# Side-chain swaps in a minibinder against a bacterial DUF1653 domain-containing protein

Target, DUF1653 domain-containing protein: MNCKRTIMQGQKYRHFKGKEYLVLYIAKHSETLEDLVVYQALYGERGIWVRPLEMFIEQVELEGRLVNRFEEL

Starting minibinder: SNALPNIIIIRPRAPREGGRPRLFLLAIVLRDGRVIESRTVPREEIERALRRMLRRLRGRRVQFALYPPDDEEDEEENRRLREIMRRVLRQ

Backbone model:
């Protein structure tokens, strides 16, 4: 149970499906809403995405084992 | 340019639930990472809310961030959101 990994603005991560992303911002909400990770694909049209921090750092199941959704590069 | 853009976030507030109107979080994230505005609106209010946010950010570099799709419905929704984004970005 690694509930709170540190995610750093400007750091690159590899998604468990193999694609790479750059974290642009950690958006901290001033009114008690969840923290959000804003990140950009380093492939294709370089789309910008957002997920709750909790979902960004969670583990997912891949081929019968737990892996991080995003792994630091 | 190596300058980071200001970001307008558009994402659903909660997992999809049948029978209930879907609500979306819209938020402005400045280049320094601060969130200066957020609001929750139904789908039909997104375009109006985005136009207001873009007016507030007039003259600044802005890009949109979307929620990654989990299924075909989410992909279709993102396509519709992108259409709205294109409309509001036209001067």
């Amino acid at each position: 149970m690694n509930c709170k990994r540190t995610i750093m603005q400007g750091q690159k991560y590899r998604h468990f499906k193999g694609k790479e992303y750059l974290v642009l911002y950690i958006a901290k909400h001033s009114e008690t809403l969840e923290d959000l990770v804003v990140y950009q694909a380093l492939y294709g049209e370089r789309g910008i995405w957002v997920r709750p921090l909790e979902m960004f750092i969670e583990q997912v199941e891949l081929e019968g084992r737990l892996v991080n959704r995003f792994e630091e590069l | 340019s190596n300058a980071l853009p200001n970001i307008i976030i558009i994402r659903p507030r909660a997992p999809r639930e049948g029978g209930r109107p879907r609500l979306f979080l819209l938020a402005i994230v400045l280049r320094d990472g601060r969130v200066i505005e957020s609001r929750t609106v139904p789908r039909e209010e997104i375009e109006r809310a985005l136009r207001r946010m873009l007016r507030r950010l007039r003259g600044r570099r802005v890009q949109f961030a979307l929620y990654p799709p989990d299924d075909e419905e989410d992909e279709e929704e993102n396509r519709r959101l992108r259409e709205i984004m294109r409309r509001v970005l036209r001067q």

All structures and outcomes here were predicted by computation rather than measured, and real binding may differ.

## Around the target's I48 and W49

The first variant carried R82→M, and the modelled interface deteriorated. R82, in the binder's second helix, had only grazed the target's W49, yet with methionine there the binder could not be placed reliably. So faint a contact did not explain the loss, and the starting design remained the running best.

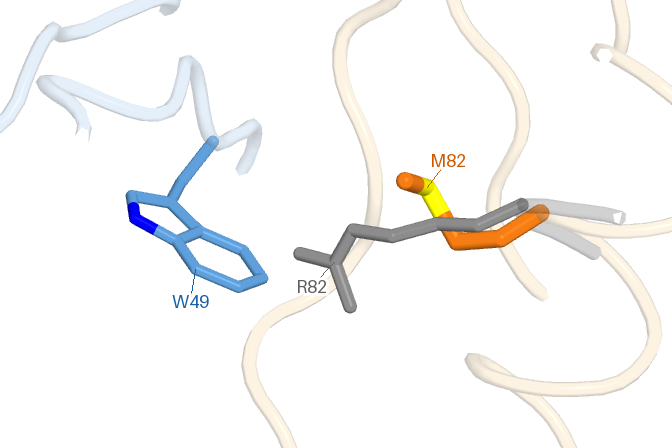
R82→M near the target's W49, with the old side chain in gray, the new one in orange and the target residue in blue. Dashes in these pictures mark polar contacts in a single prediction; only those that persist from model to model count as bonds in the text.

With F64→Q, the modelled interface deteriorated sharply, and the binder's position became uncertain. F64, on its fifth strand, had made only marginal contact with the target's I48. The ring may have mattered more to the binder's own fold, where a polar amide would be a poor substitute.

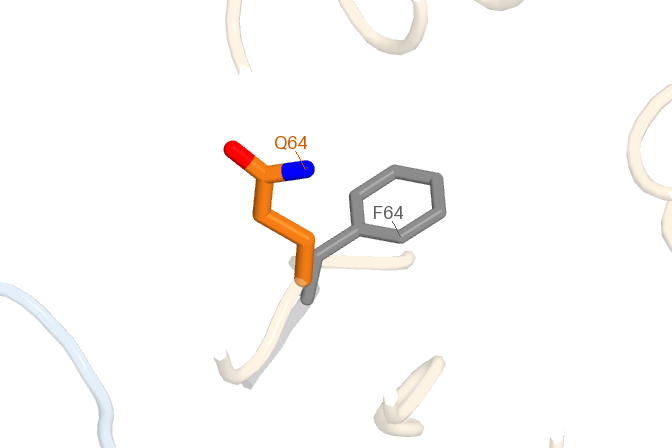
F64→Q, with no target residue close enough to be drawn.

## The binder's strands and loops across the target's sheet

V35→Y + S38→H + F64→W brought a large deterioration in the modelled interface. V35, on the binder's third strand, had rested against the target's K28 and H29, while the loop residue S38 had hydrogen-bonded to H29. Every swap added bulk, and no dependable arrangement emerged. Crowding was plausible, but could not be assigned to any one position.

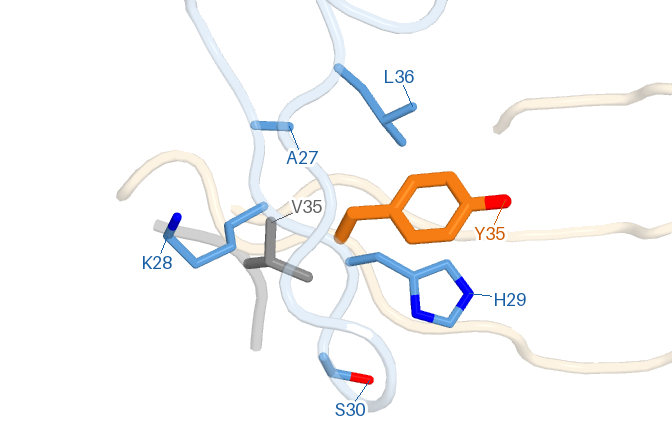
V35→Y beside the target's A27, K28, H29, S30 and L36.

Under I7→L, the modelled interface deteriorated severely. I7, on the binder's first strand, had nestled among the target's Y25, V38 and I48, whereas the leucine variant found no convincing placement. The two side chains have the same size and similar hydrophobicity, so shape or isoleucine's greater preference for strands probably mattered.

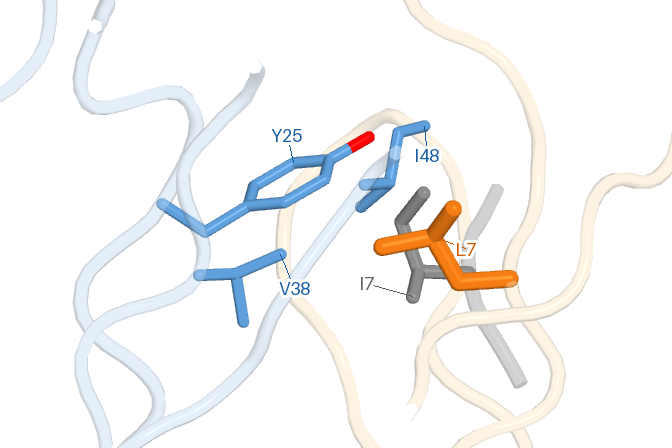
I7→L among the target's Y25, V38 and I48.

The next variant combined R11→H + A65→V + P68→T, and its modelled interface deteriorated greatly. The binder's R11 had formed a salt bridge with the target's E34, A65 had lain against the target's I48, W49 and V50, and P68 against its W49 and R51. The swaps removed a long cation, enlarged a small side chain and loosened a loop. The complex became uncertain, with their separate effects unresolved.

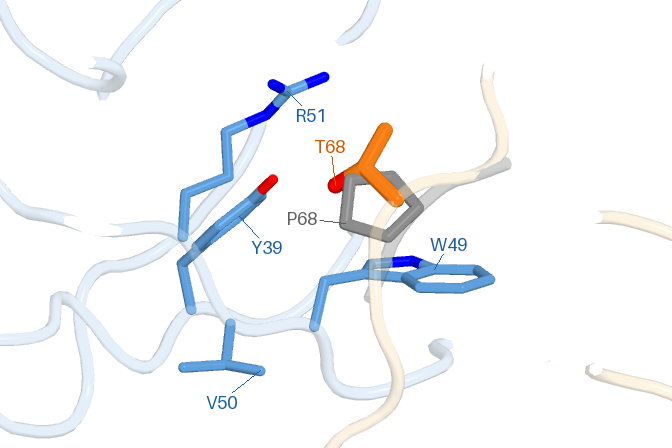
P68→T near the target's Y39, W49, V50 and R51, with the variant laid onto the earlier design's pose.

For L25→Y + R31→M + E37→D, the modelled interface improved greatly. L25, on the binder's second strand, had made no lasting contact with the target. Tyrosine there lay against the target's H29 and E31 and hydrogen-bonded to S30, including its backbone. Binder position 31 still only brushed the target's Y25, and position 37 still had no steady partner.

Elsewhere, the binder's S38 moved its hydrogen bond from the target's H29 to S30, T40 gained one to the target's E31, and P68 lost touch with the target's R51. The contacts pointed to the tyrosine, though this variant could not isolate it. All three swaps entered the running best.

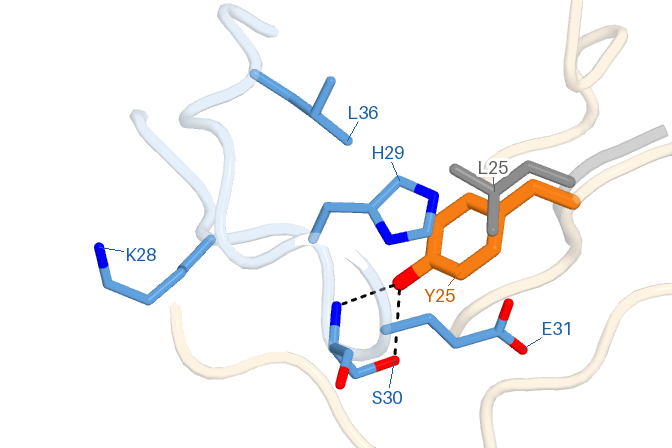
L25→Y beside the target's K28, H29, S30, E31 and L36.

## Hydrophobic contacts and the paired strands

V29→L made the modelled interface deteriorate. On the binder's second strand, leucine kept valine's contacts with the target's Y25 and A27 and also reached its V38. However, the binder's I7 lost that same V38, while V35 lost the target's A27 and A65 its W49. The longer side chain seemed to gain contact at its neighbours' expense, and valine stayed.

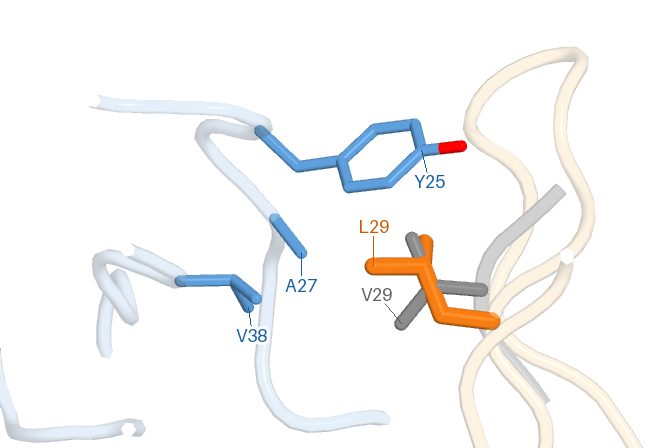
V29→L against the target's Y25, A27 and V38.

Tried alone, A65→V caused the modelled interface to deteriorate sharply, leaving no trustworthy placement. The binder's alanine had fitted against the target's I48, W49 and V50, right beside the backbone hydrogen bonds joining the two proteins. Valine usually suits strands, but its additional methyl groups probably had no room here.

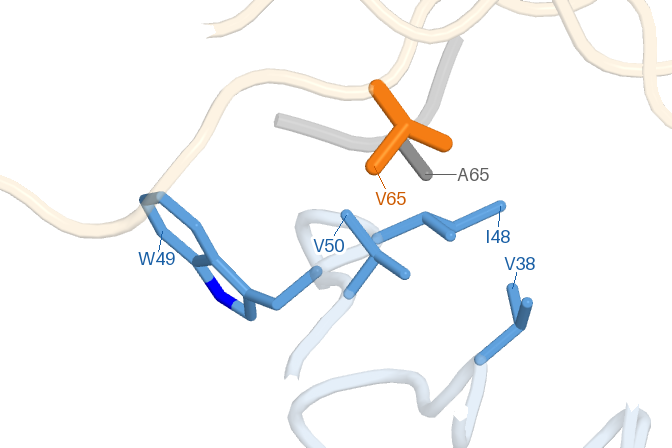
A65→V next to the target's V38, I48, W49 and V50.

A large deterioration of the modelled interface followed Y25→I + A65→P + Y67→V, and the binder's location was left in doubt. Isoleucine could not reproduce the hydrogen bonds from the binder's Y25 to the target's S30. Proline put a rigid ring into the fifth strand, and valine shortened a loop residue that had skimmed the target's W49, V50, P52 and M55. Any of these could have contributed.

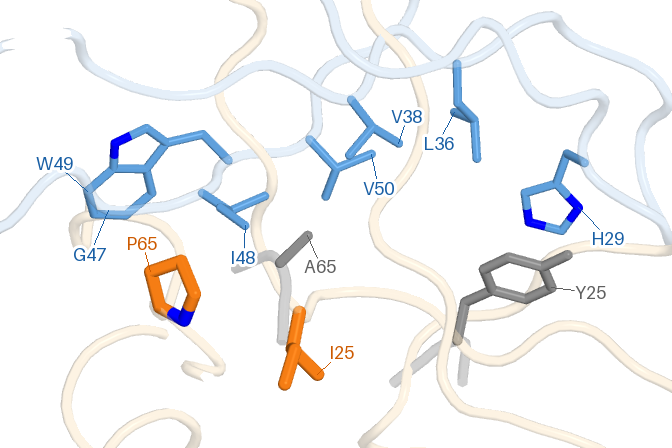
Y25→I and A65→P near the target's H29, L36, V38, I48, W49 and V50, with the variant laid onto the earlier design's pose.

The modelled interface deteriorated heavily with S38→T + R39→N + Q63→W. In the running best, the binder's S38 hydrogen-bonded to the target's S30, R39 lightly touched its E31, and Q63 leaned on its I48. The variant could not be positioned with confidence. Added bulk at 38 or 63 and the lost charge at 39 were all possible causes.

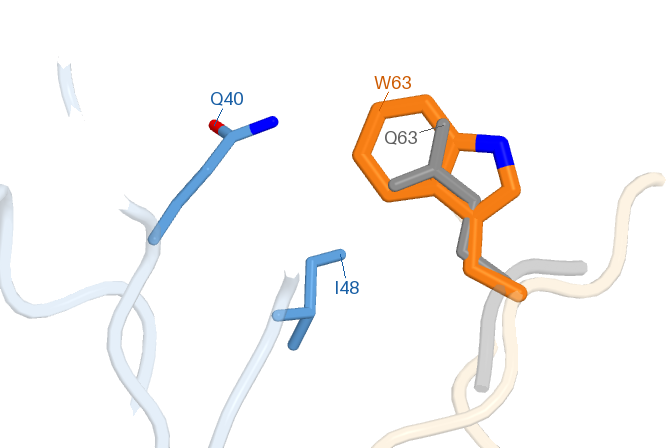
Q63→W beside the target's Q40 and I48.

R82→F also led to a large deterioration of the modelled interface. The binder's arginine had been just within reach of the target's W49, and phenylalanine made no consistent target contact. Both hydrophobic replacements had now fared poorly, suggesting a role for arginine's charge or polarity that the contacts did not reveal.

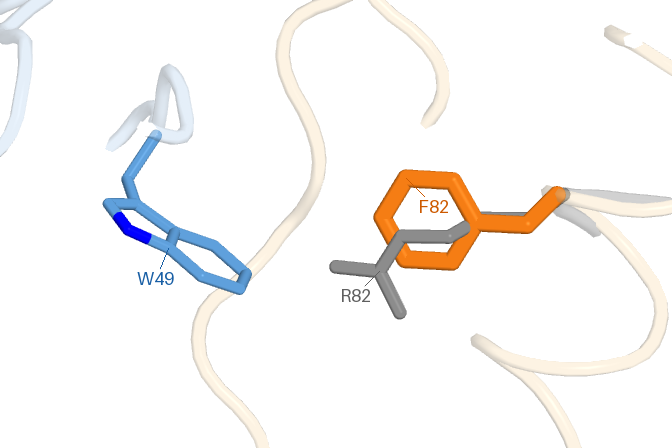
R82→F near the target's W49.

After I9→M, the modelled interface deteriorated steeply. Methionine on the binder's first strand retained the contact with the target's V50 and added its L36, while the binder's V35 lost the target's A27. These modest changes hardly accounted for the size of the drop, though a flexible chain may have supported the sheet less well than branched isoleucine.

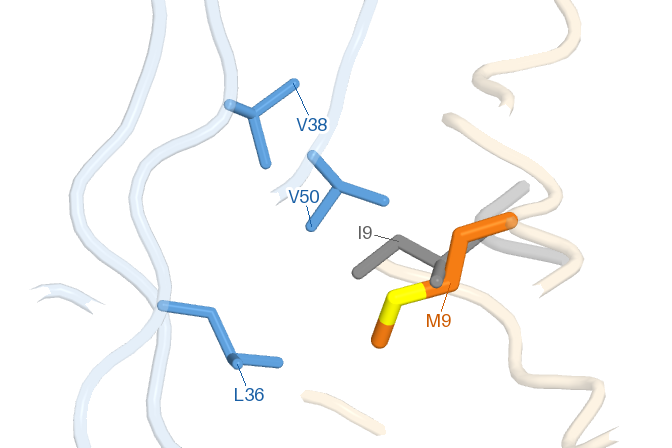
I9→M among the target's L36, V38 and V50.

With L66→G, the modelled interface deteriorated drastically and no reliable complex remained. The binder's L66 had paired its backbone with the target's I48 and V50 and rested against W49. Glycine can form the same hydrogen bonds, but it offers no side chain to the tryptophan, and its flexibility probably destabilized the strand.

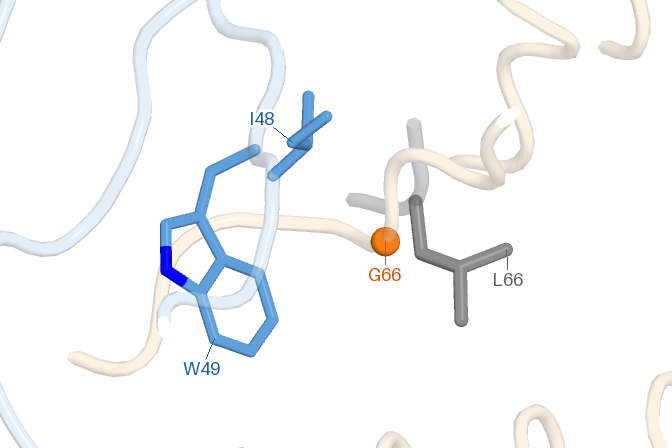
L66→G beside the target's I48 and W49.

## Around the target's H29 to E34 loop

When the binder carried R11→Y, the modelled interface improved. Arginine had formed a salt bridge with the target's E34 and touched its V50 and P52. Tyrosine gave up E34 and V50, kept P52 and met H29, while the binder's Y67 and P68 gained contact with the target's R51. A flat ring apparently suited the space by the histidine and proline well enough to offset the lost charge pair. Y11 joined the running best.

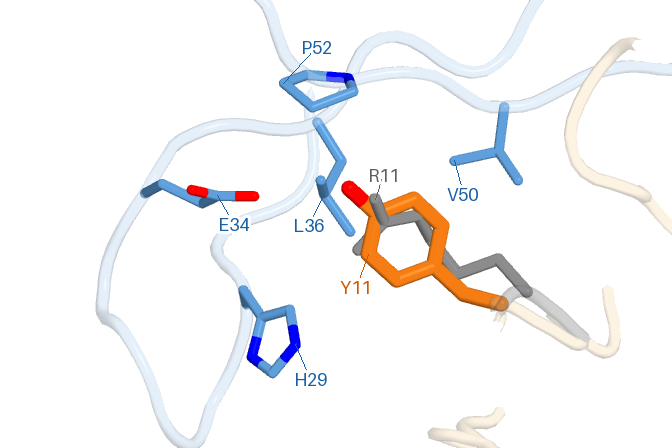
R11→Y near the target's H29, E34, L36, V50 and P52.

Y25→F in the binder made the modelled interface deteriorate. Phenylalanine still met the target's H29 and picked up L36, but lost E31 and the hydrogen bonds to S30. The binder's Y67 and P68 also parted from the target's R51. Since only a hydroxyl had been removed, its bonding to this loop was probably a real part of tyrosine's advantage, and tyrosine was retained.

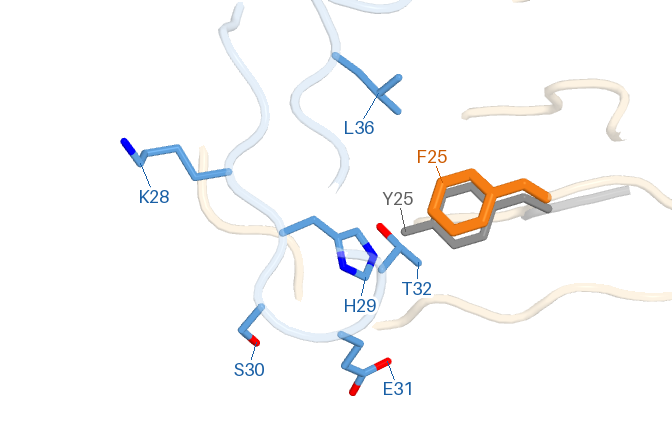
Y25→F beside the target's H29, S30, E31 and L36.

## The rim by the target's Y25 and I48

M31→R restored the binder's original loop residue, and the modelled interface improved. Both side chains only brushed the target's Y25, so direct contact did not explain the gain, although the binder's Y11 acquired a hydrogen bond to the target's E34. Methionine had probably contributed little to the earlier triple swap. R31 was carried into the running best.

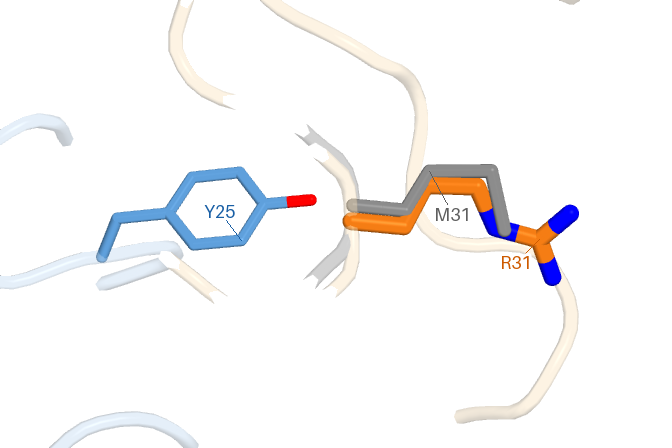
M31→R near the target's Y25.

Q63→E left the modelled interface essentially unchanged. Glutamate on the binder's fifth strand leaned on the target's I48 just as glutamine had, suggesting that the contact depended on their shared shape and tolerated a charge. The running best kept Q63.

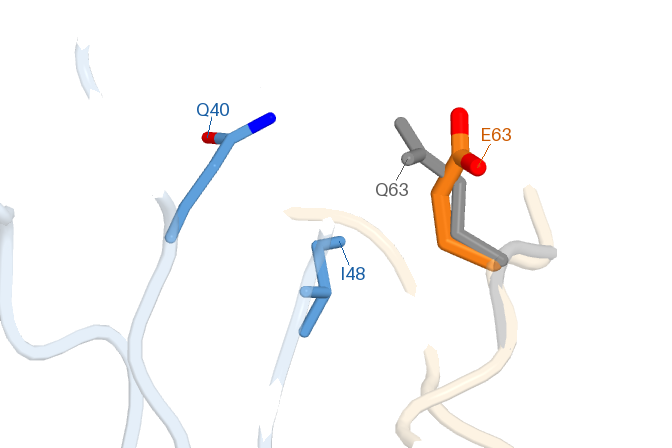
Q63→E beside the target's Q40 and I48.

## Around the target's W49 to P52

With Y11→E + A65→M + P68→Y, the modelled interface deteriorated greatly, and the binder had no secure placement. Its Y11 had touched the target's H29, L36 and P52 and hydrogen-bonded to E34, which glutamate might repel. The other swaps put larger side chains where A65 and P68 had fitted against the target's W49 and its neighbours. No single cause could be separated out.

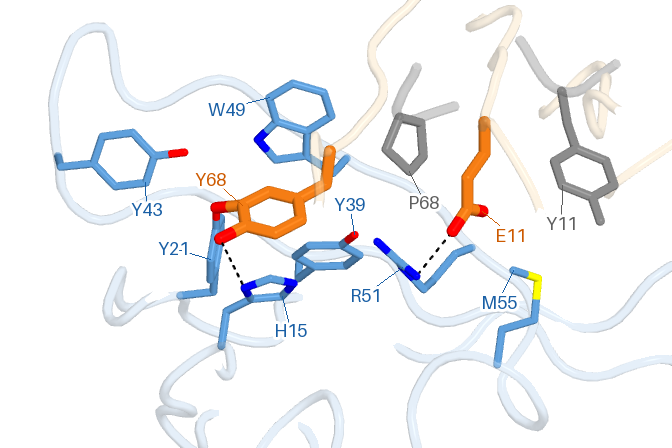
P68→Y and Y11→E, with the target's H15, Y21, Y39, Y43, W49, R51 and M55 drawn.

## The resulting design

The overall best differed from the start by R11→Y + L25→Y + E37→D. Its modelled interface was greatly improved and confidently predicted, although the effect of D37 was never tested alone.

Its sequence: SNALPNIIIIYPRAPREGGRPRLFYLAIVLRDGRVIDSRTVPREEIERALRRMLRRLRGRRVQFALYPPDDEEDEEENRRLREIMRRVLRQ

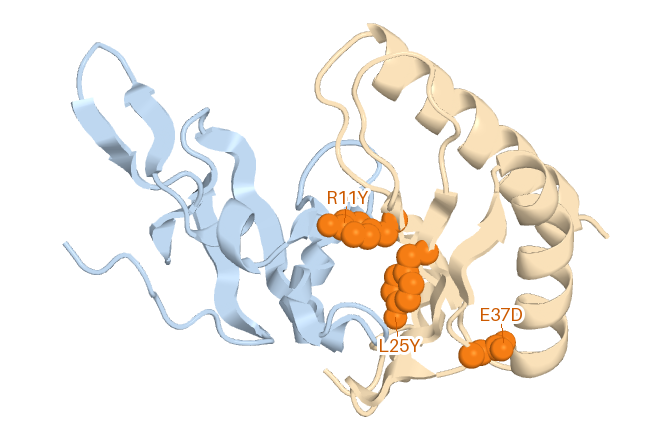
The whole final complex, with the target pale blue, the binder pale orange and the side chains that differ from the start as orange spheres.

## What this target wants from a binder

The predictions favored a binder strand paired with the target's I48 to V50 segment. The binder's L66 supplied the backbone hydrogen bonds, small A65 fitted beside it, and L66, P68 and P69 covered the target's W49. On the adjoining hydrophobic surface, formed by the target's Y25, V38, I48 and V50, they favored β-branched side chains at binder positions 7, 9 and 29. The binder's L4 and P5 completed this side at the target's Y25.

Around the target's H29 to E34 loop, the predictions favored aromatic rings with a hydroxyl. The binder's Y25 bonded to the target's S30 and its Y11 to E34, with both lying against H29. Polar support came from the binder's S38, hydrogen-bonded to the target's S30, and from T40 and R13, which met the target's E31 through a hydrogen bond and a salt bridge, respectively.

They disfavored extra bulk at binder position 65, glycine at 66, phenylalanine at 25, and longer or differently branched chains at 7, 9 and 29, even where those reached new target residues. They also favored keeping the binder's F64, R82 and R31 despite their faint contacts, while position 63 accepted either glutamine or glutamate.